Shaping a nanobody to a BapA prefix-like domain

A surface that mixes greasy side chains with amides and open backbone poses a double problem: a binder must cover the former while replacing the hydrogen bonds to water that it strips from the latter. Such a site, formed largely by strands and an adjoining loop, was presented by the BapA prefix-like domain-containing protein of the Acinetobacter calcoaceticus/baumannii complex. All structures and outcomes described here were computed rather than measured, and real binding may differ.

Target sequence: MVQVSLMANNASKNNTVDINVGQTKNIVVNPKEVAKIDINPEKISSITREGNSAIVHLKDGTEIVLENYFISENPQILFK

Starting nanobody: EVQLVESGGGLVQAGGSLRLSCVASGITISDIQMAWYRQPPGNERDWVATIILTFTMYADSVKGRFTVSRDNAKNTLYLQMNSLEPEDTATYYCWDGYRRIWGQGTLVTVSS

Backbone model:
């Protein structure tokens, strides 16, 4: 299971999404949000772009689609 | 004060190579997302490449020809541009994804 947290200006009210191994999950990143993917970066196979989305591909087949990453006001992805 | 300074641009013939540098000061770039953008004459800025940790992403138009990298000891981002084409003519900008700071740009002109 992979947890993704969307962190906004206040940081005290984060949205959290859980992703099962091998699934593809689309997560909309609002303009002022930063995504934290709570994994060791060693588990990442690649990071690619599709449209305005960044797709984080894990070695176990899990795919995390961060929609609007490339048009975000603060395009940042945090890791464990 | 955070500053990004690009260099290495110039005039090059089609098929040639250039390496652009972006020296950062006031911020450590090792753990933040950095990118290269380019603005062709009379057009909007286009995304070229992004580096996140050790992972790199490229626009389809440059994939296989351009390589983004960084040297954390020198706090410097690089763009190696090979097999340059006239369509690569643009002002190239370094971009800091954490502070949303742009460099002043370095002009690359590719002649046919």
């Amino acid at each position: 299971m992979v947890q993704v947290s969307l962190m906004a200006n206040n940081a005290s009210k984060n949205n959290t999404v859980d992703i099962n191994v091998g699934q593809t999950k689309n997560i909309v990143v609002n303009p002022k949000e930063v995504a934290k993917i709570d994994i060791n970066p060693e588990k990442i196979s690649s990071i690619t772009r599709e449209g305005n989305s960044a797709i984080v591909h894990l070695k176990d087949g899990t795919e995390i689609v961060l929609e609007n990453y490339f048009i975000s006001e603060n395009p940042q992805i945090l890791f464990k | 004060e955070v500053q990004l300074v690009e260099s290495g641009g110039g005039l090059v013939q089609a098929g040639g190579s250039l390496r652009l540098s972006c020296v950062a000061s006031g911020i450590t770039i090792s753990d933040i997302q950095m990118a290269w953008y380019r603005q062709p004459p009379g057009n909007e800025r286009d995304w070229v490449a992004t580096i996140i940790l050790t992972f790199t992403m490229y626009a389809d138009s440059v994939k296989g020809r351009f390589t983004v990298s960084r040297d954390n000891a020198k706090n410097t981002l690089y763009l190696q541009m090979n097999s340059l084409e006239p369509e690569d003519t643009a002002t190239y900008y370094c971009w800091d994804g954490y502070r949303r700071i742009w460099g002043q740009g370095t002009l690359v002109t590719v002649s046919s």

Residues are numbered sequentially along each chain, without an antibody numbering scheme. At the outset, the binder's CDR2 lay across the target's Pro41, Ile44 to Thr48, Phe70 and Phe79, while CDR1 and CDR3 met the stretch from Asn74 to Ile77. The binder's framework Trp47 rested on target Arg49 and Phe70. Each round altered the working design, the best sequence up to that point.

1. With Gln33Phe in CDR1, the binder was predicted to bind less avidly. The glutamine had packed against target Gln76 and Ile77 and hydrogen-bonded to the Ile77 backbone, whereas the variant could not be placed reliably. A phenyl ring offers backbone no hydrogen-bonding partner, which may explain the loss. Gln33 stayed.

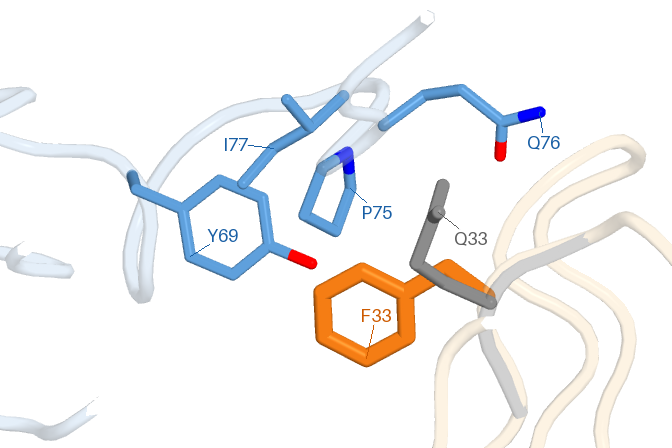
Gln33Phe overlaid on the earlier pose near Tyr69, Pro75, Gln76 and Ile77, with the old side chain gray, the new one orange and target residues blue. Throughout, dashed lines are the polar contacts of just the one model drawn; the description keeps to bonds found in a majority of the models.

2. For Phe55Gly in CDR2, predicted binding was lower. The ring had covered target Ile44, Ser45, Ser46 and Ile47, and without it no dependable binding geometry emerged. Glycine presumably left this stretch uncovered and may also have loosened the loop, so the phenylalanine was retained.

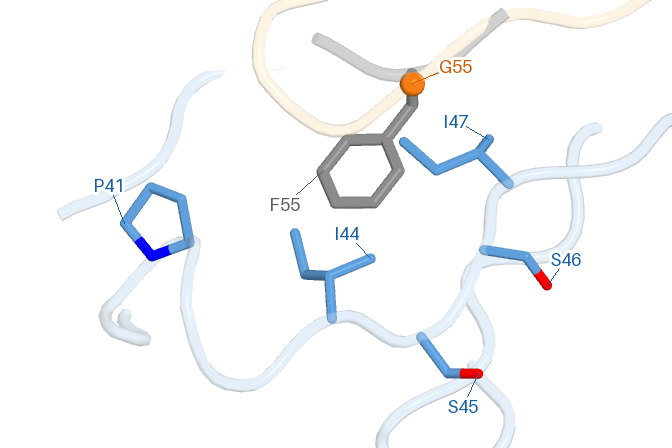
Phe55Gly overlaid on the earlier pose, beside target Pro41 and Ile44 to Ile47.

3. Relative to the working design, Met57Val in CDR2 probably bound better in the model. Methionine had touched target Ile47, Thr48 and Phe70; valine kept Ile47 and Phe70 and exchanged Thr48 for Arg49. Elsewhere, binder Ile52 gained target Tyr69 and binder Tyr98 gained Gln76, while binder Arg100 left Asn74. The short, branched side chain may have filled this nonpolar spot with less flexibility to surrender. Val57 was carried forward.

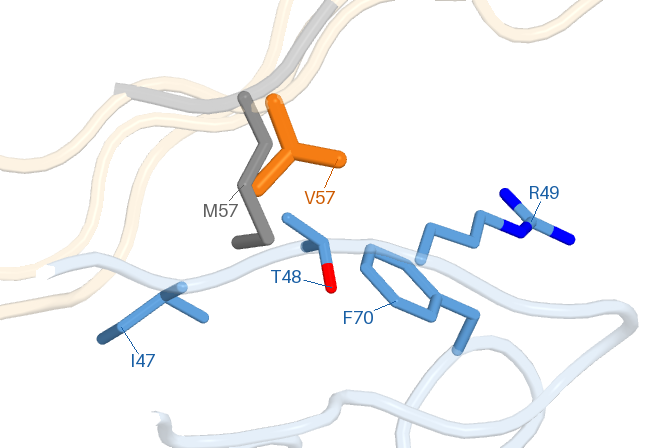
Met57Val among target Ile47, Thr48, Arg49 and Phe70.

4. In silico, Thr50Ile in CDR2 together with Tyr98Val in CDR3 lowered affinity sharply. Thr50 had lain against target Phe70 and Tyr98 against Gln76, but the double variant had no credible placement. Crowding at the first position or lost coverage at the second could have been responsible, and the round could not separate them. Neither was kept.

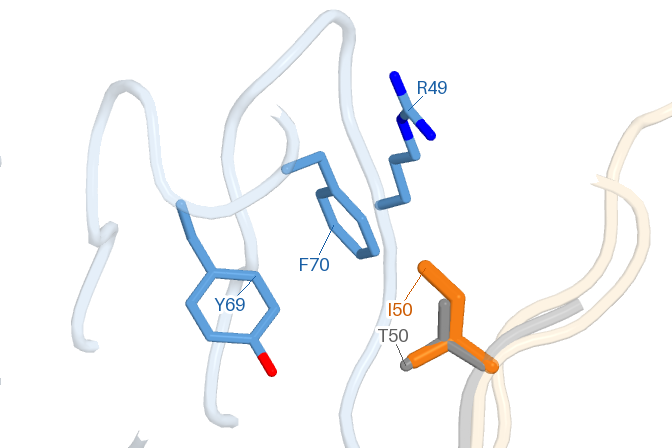
Thr50Ile overlaid on the earlier pose, near target Arg49, Tyr69 and Phe70.

5. With Leu53Tyr in CDR2, the binder was expected to bind much as before. Leucine had packed on target Pro41 and Phe79, while tyrosine met only Pro41. Binder Gln33 gained a hydrogen bond to the target backbone at Pro75, as did binder Tyr37 at Ser72 and Asn74. Against this, binder Gln33, Ile52 and Trp95 lost their packing on Gln76, Tyr69 and Pro75, respectively. The changes apparently balanced, and Leu53 remained.

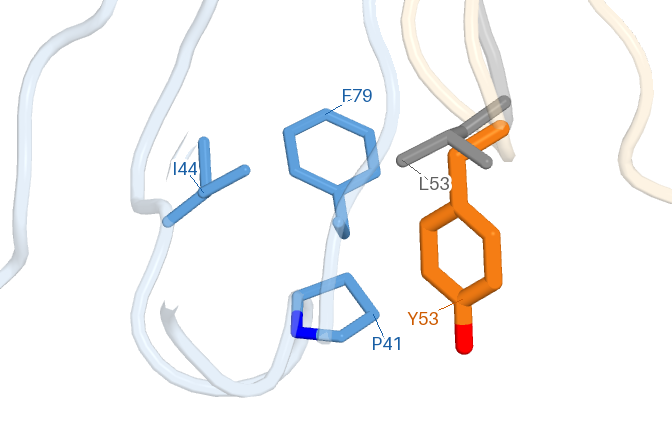
Leu53Tyr beside target Pro41, Ile44 and Phe79.

6. For Leu53Ser, computed binding was far lower. The leucine's packing on target Pro41 and Phe79 gave way to a complex too uncertain to interpret. Since tyrosine had been tolerated, these rings seemed to need a sizeable hydrophobic partner, which a small, polar serine could not supply. The mutation was discarded.

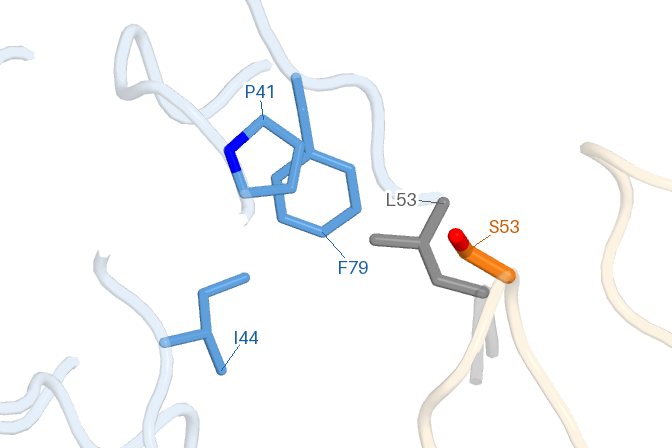
Leu53Ser overlaid on the earlier pose, facing target Pro41, Ile44 and Phe79.

7. Compared with the working design, Thr56Asn in CDR2 was predicted to bind worse. Both threonine and asparagine merely grazed target Ile47, so the contacts did not explain the difference. The working design was unchanged.

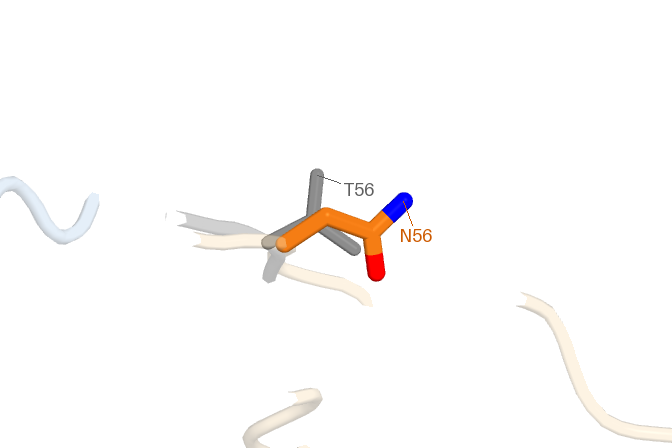
Thr56Asn, with no target residue close enough to be drawn.

8. In silico, Gln33Glu reduced affinity. The glutamine had packed on target Gln76 and bonded to the Ile77 backbone; the glutamate variant's position was uncertain. Glutamate is nearly the same shape but is charged and cannot donate a hydrogen bond, and at this reach a carboxylate may have lacked suitable partners. It was not adopted.

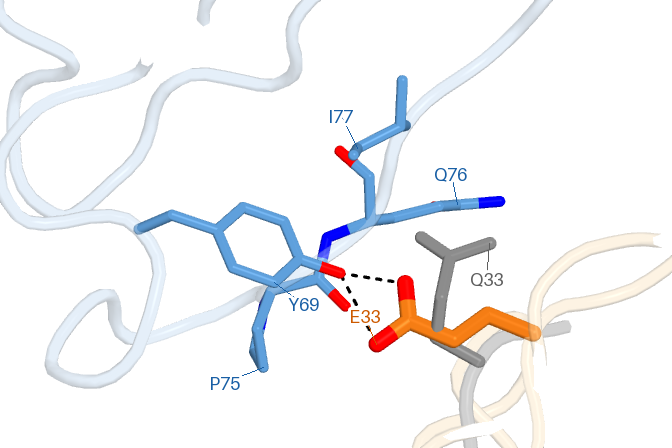
Gln33Glu near target Tyr69, Pro75, Gln76 and Ile77.

9. With Ile52Tyr in CDR2, the modelled binder held the target far less avidly. Isoleucine had sat among target Ile47, Tyr69 and Phe79, and no convincing arrangement was found for its replacement. A long, rigid phenol was probably too much for this hydrophobic recess. Ile52 stayed.

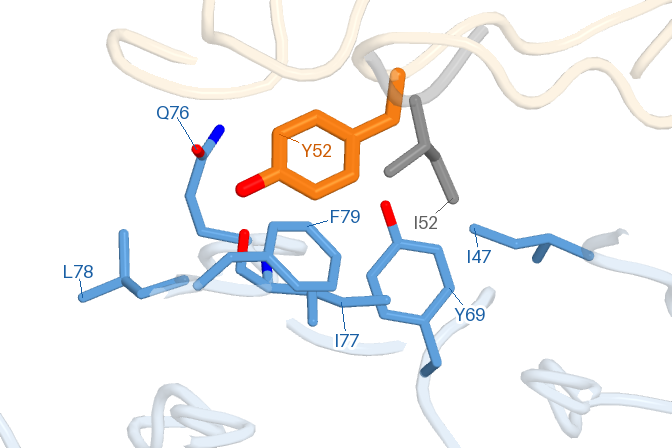
Ile52Tyr overlaid on the earlier pose, among target Ile47, Tyr69 and Gln76 to Phe79.

10. For Tyr98Gln, predicted binding was much lower. The tyrosine had packed against target Gln76, and the variant did not settle reliably on the target. An aromatic ring gives an amide side chain a broad, flat surface to lie on, which a flexible glutamine probably could not reproduce. Tyr98 was retained.

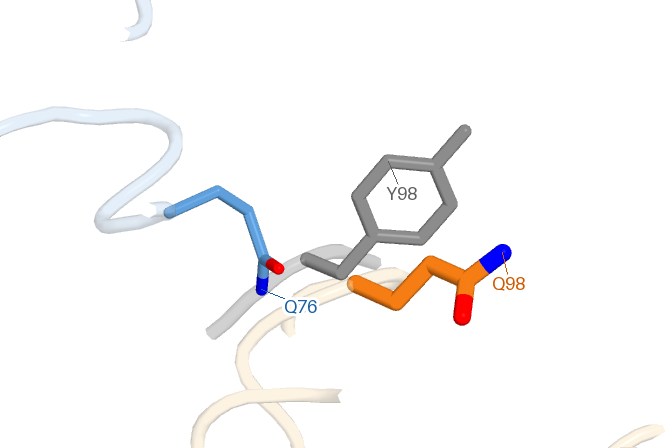
Tyr98Gln overlaid on the earlier pose, next to target Gln76.

11. Relative to the working design, Gly97Tyr in CDR3 was computed to bind worse. Glycine had only brushed target Asn74 and Pro75, and with tyrosine the docking became doubtful. There may have been too little room for a ring so near the target loop, and the mutation was dropped.

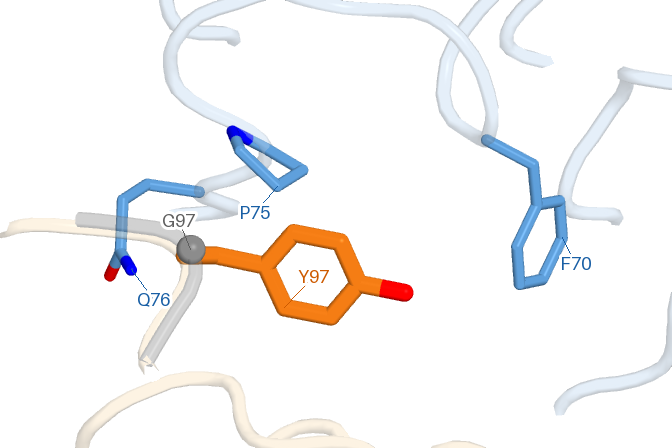
Gly97Tyr overlaid on the earlier pose, near target Phe70, Pro75 and Gln76.

12. In silico, Thr54Glu in CDR2 weakened affinity greatly. Thr54 had made no persistent contact with the target, yet the variant lacked a trustworthy pose. The contacts offered no explanation, though the threonine may have supported the turn presenting binder residues 53 and 55. It was left in place.

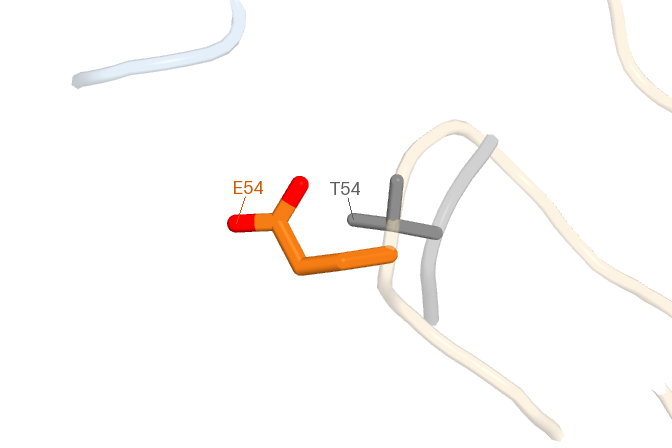
Thr54Glu, with no target residue near enough to appear.

13. With Gly97Ser, the binder was predicted to bind about as avidly as before. Where glycine had skimmed target Asn74 and Pro75, serine hydrogen-bonded to the Pro75 backbone. A small side chain thus seemed to fit, but its bond may only have replaced one to water. Gly97 remained.

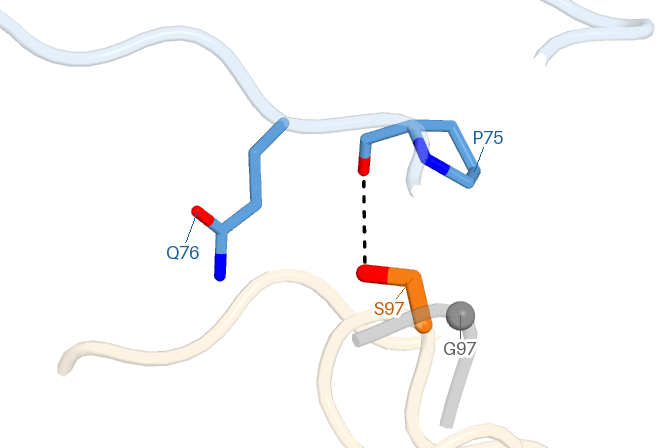
Gly97Ser beside target Pro75 and Gln76.

14. For Phe55Ile combined with Tyr98Gln, expected binding was far lower. Phe55 had covered target Ile44, Ser46 and Ile47, and Tyr98 had met Gln76; the variant could not be positioned with confidence. Because Tyr98Gln alone had caused a large predicted loss, the round said little about isoleucine at 55. Both were set aside.

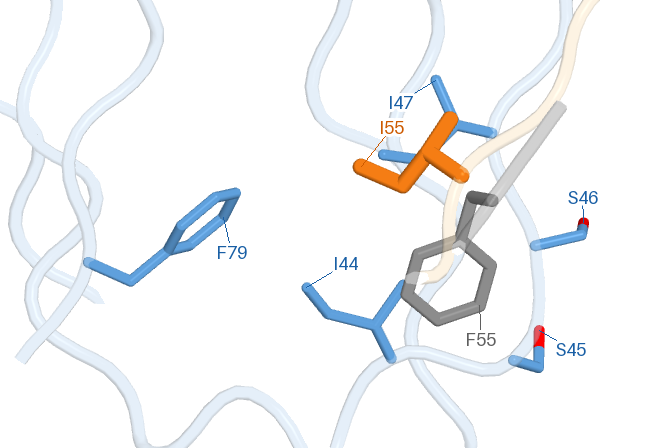
Phe55Ile overlaid on the earlier pose, beside target Ile44 to Ile47 and Phe79.

15. Relative to the working design, Thr56Gly was predicted to bind far better. Glycine, like threonine, scarcely reached target Ile47, so direct contact did not account for the gain. Glycine permits backbone angles that are strained for threonine and less easy even for asparagine, and it may have let CDR2 seat the flanking Phe55 and Val57 more comfortably. Gly56 entered the working design.

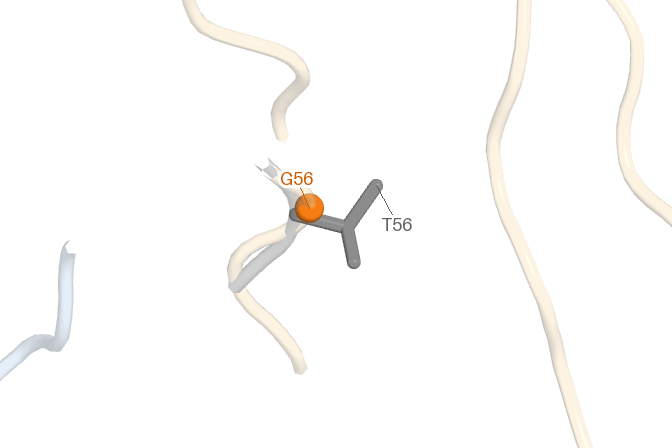
Thr56Gly, with no target residue within drawing distance.

16. In silico, Ile52Met lowered affinity steeply. Isoleucine now contacted target Ile47, Tyr69, Ile77 and Phe79, whereas the methionine variant had no well-defined placement. Taken with the tyrosine result, this suggested that hydrophobicity was insufficient and that the recess preferred a compact, branched shape. Ile52 was kept.

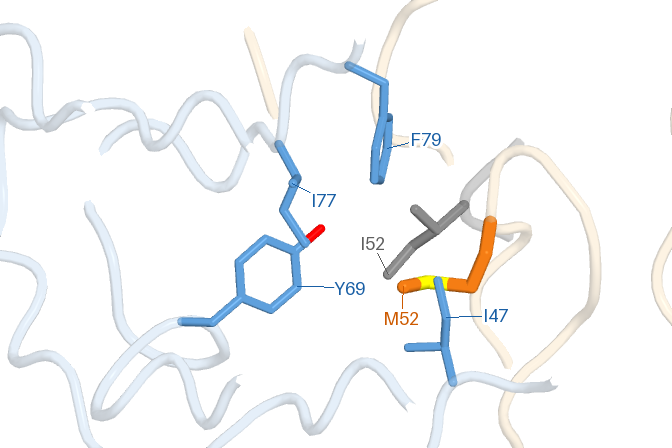
Ile52Met overlaid on the earlier pose, among target Ile47, Tyr69, Ile77 and Phe79.

17. With Gln33Asp and Leu53Tyr together, the binder was expected to bind far more avidly. Gln33 had by then hydrogen-bonded to target Tyr69 and the Ile77 backbone and, through its own backbone, to Gln76. Aspartate preserved these bonds and the packing on Gln76, added a side-chain bond to Gln76, and gave up packing on Ile77. Tyr53 covered target Pro41 and Phe79, as leucine had. The backbones of binder Asp31 and Tyr98 gained bonds to Gln76 and Asn74, respectively, while binder Trp95 left Pro75 and Arg100 ceased packing on Glu73. Being shorter than glutamate, aspartate may have placed its charge where the target could satisfy it. Leu53Tyr had been neutral earlier, but in a different background, so neither mutation could be credited alone. Both were carried forward.

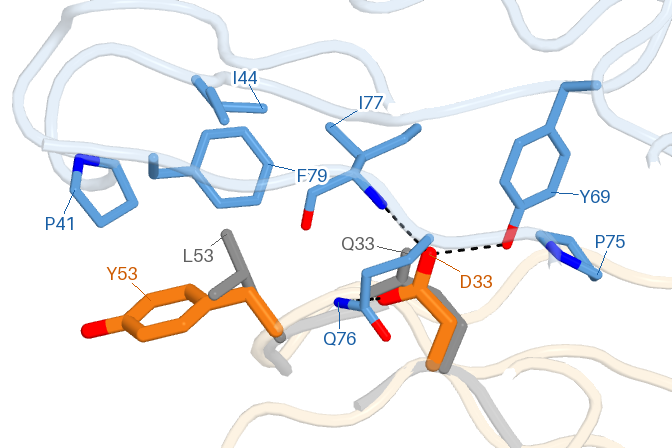
Gln33Asp and Leu53Tyr with target Pro41, Ile44, Tyr69, Pro75, Gln76, Ile77 and Phe79.

18. For Asp33His, computed binding was far lower. Histidine kept the hydrogen bond to target Tyr69 but abandoned Gln76 and Ile77, packing instead on Tyr69, Phe70 and Pro75. Binder Thr50 and Trp95 gained Phe70 and Pro75, respectively, but binder Trp47 lost Phe70, and the backbone bonds from binder Asp31 and Tyr98 disappeared. The new packing apparently could not repay the broken polar network, and Asp33 stayed.

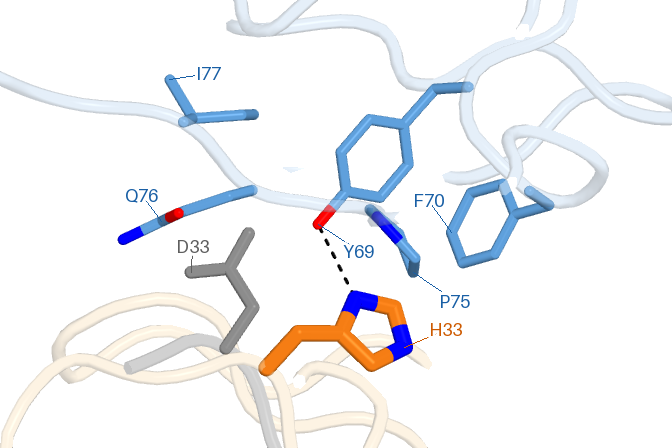
Asp33His near target Tyr69, Phe70, Pro75, Gln76 and Ile77.

The best design overall was that of round 17, carrying Gln33Asp, Leu53Tyr, Thr56Gly and Met57Val. Its modelled interface was confident, and it was predicted to bind far better than the starting nanobody.

Final design: EVQLVESGGGLVQAGGSLRLSCVASGITISDIDMAWYRQPPGNERDWVATIIYTFGVYADSVKGRFTVSRDNAKNTLYLQMNSLEPEDTATYYCWDGYRRIWGQGTLVTVSS

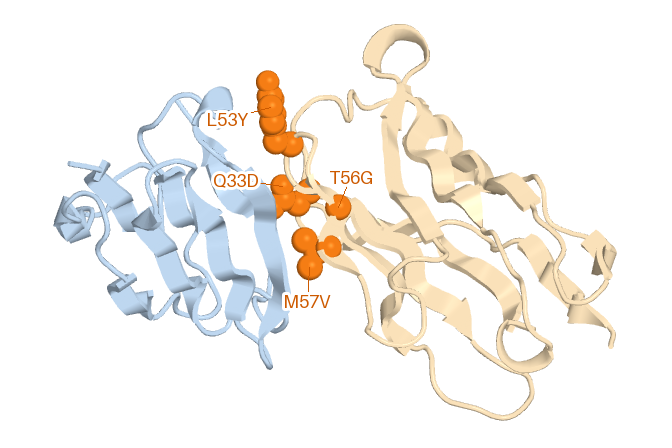
The final complex, with the target pale blue, the binder pale orange and the side chains that differ from the start as orange spheres.

On the nonpolar part of the site, the predictions favored closely fitted hydrophobic residues from CDR2: isoleucine at binder position 52 among target Ile47, Tyr69, Ile77 and Phe79; tyrosine or leucine at 53 over Pro41 and Phe79; phenylalanine at 55 along Ile44, Ser46 and Ile47; and valine at 57 against Ile47 to Arg49 and Phe70. Binder Trp47, never varied, also lay on Arg49 and Phe70. Although they made little or no contact, glycine at 56 and threonine at 54 were preferred.

On the polar part, the predictions favored a short hydrogen-bonding side chain at binder position 33, with aspartate, introduced alongside Tyr53, engaging target Tyr69, Gln76 and the Ile77 backbone. They also favored tyrosine at 98 against Gln76 and a small residue at 97. They argued against rings at 33 and 97, glutamate at 33 or 54, tyrosine or methionine at 52, asparagine at 56, and stripping the large side chains from 53, 55 or 98.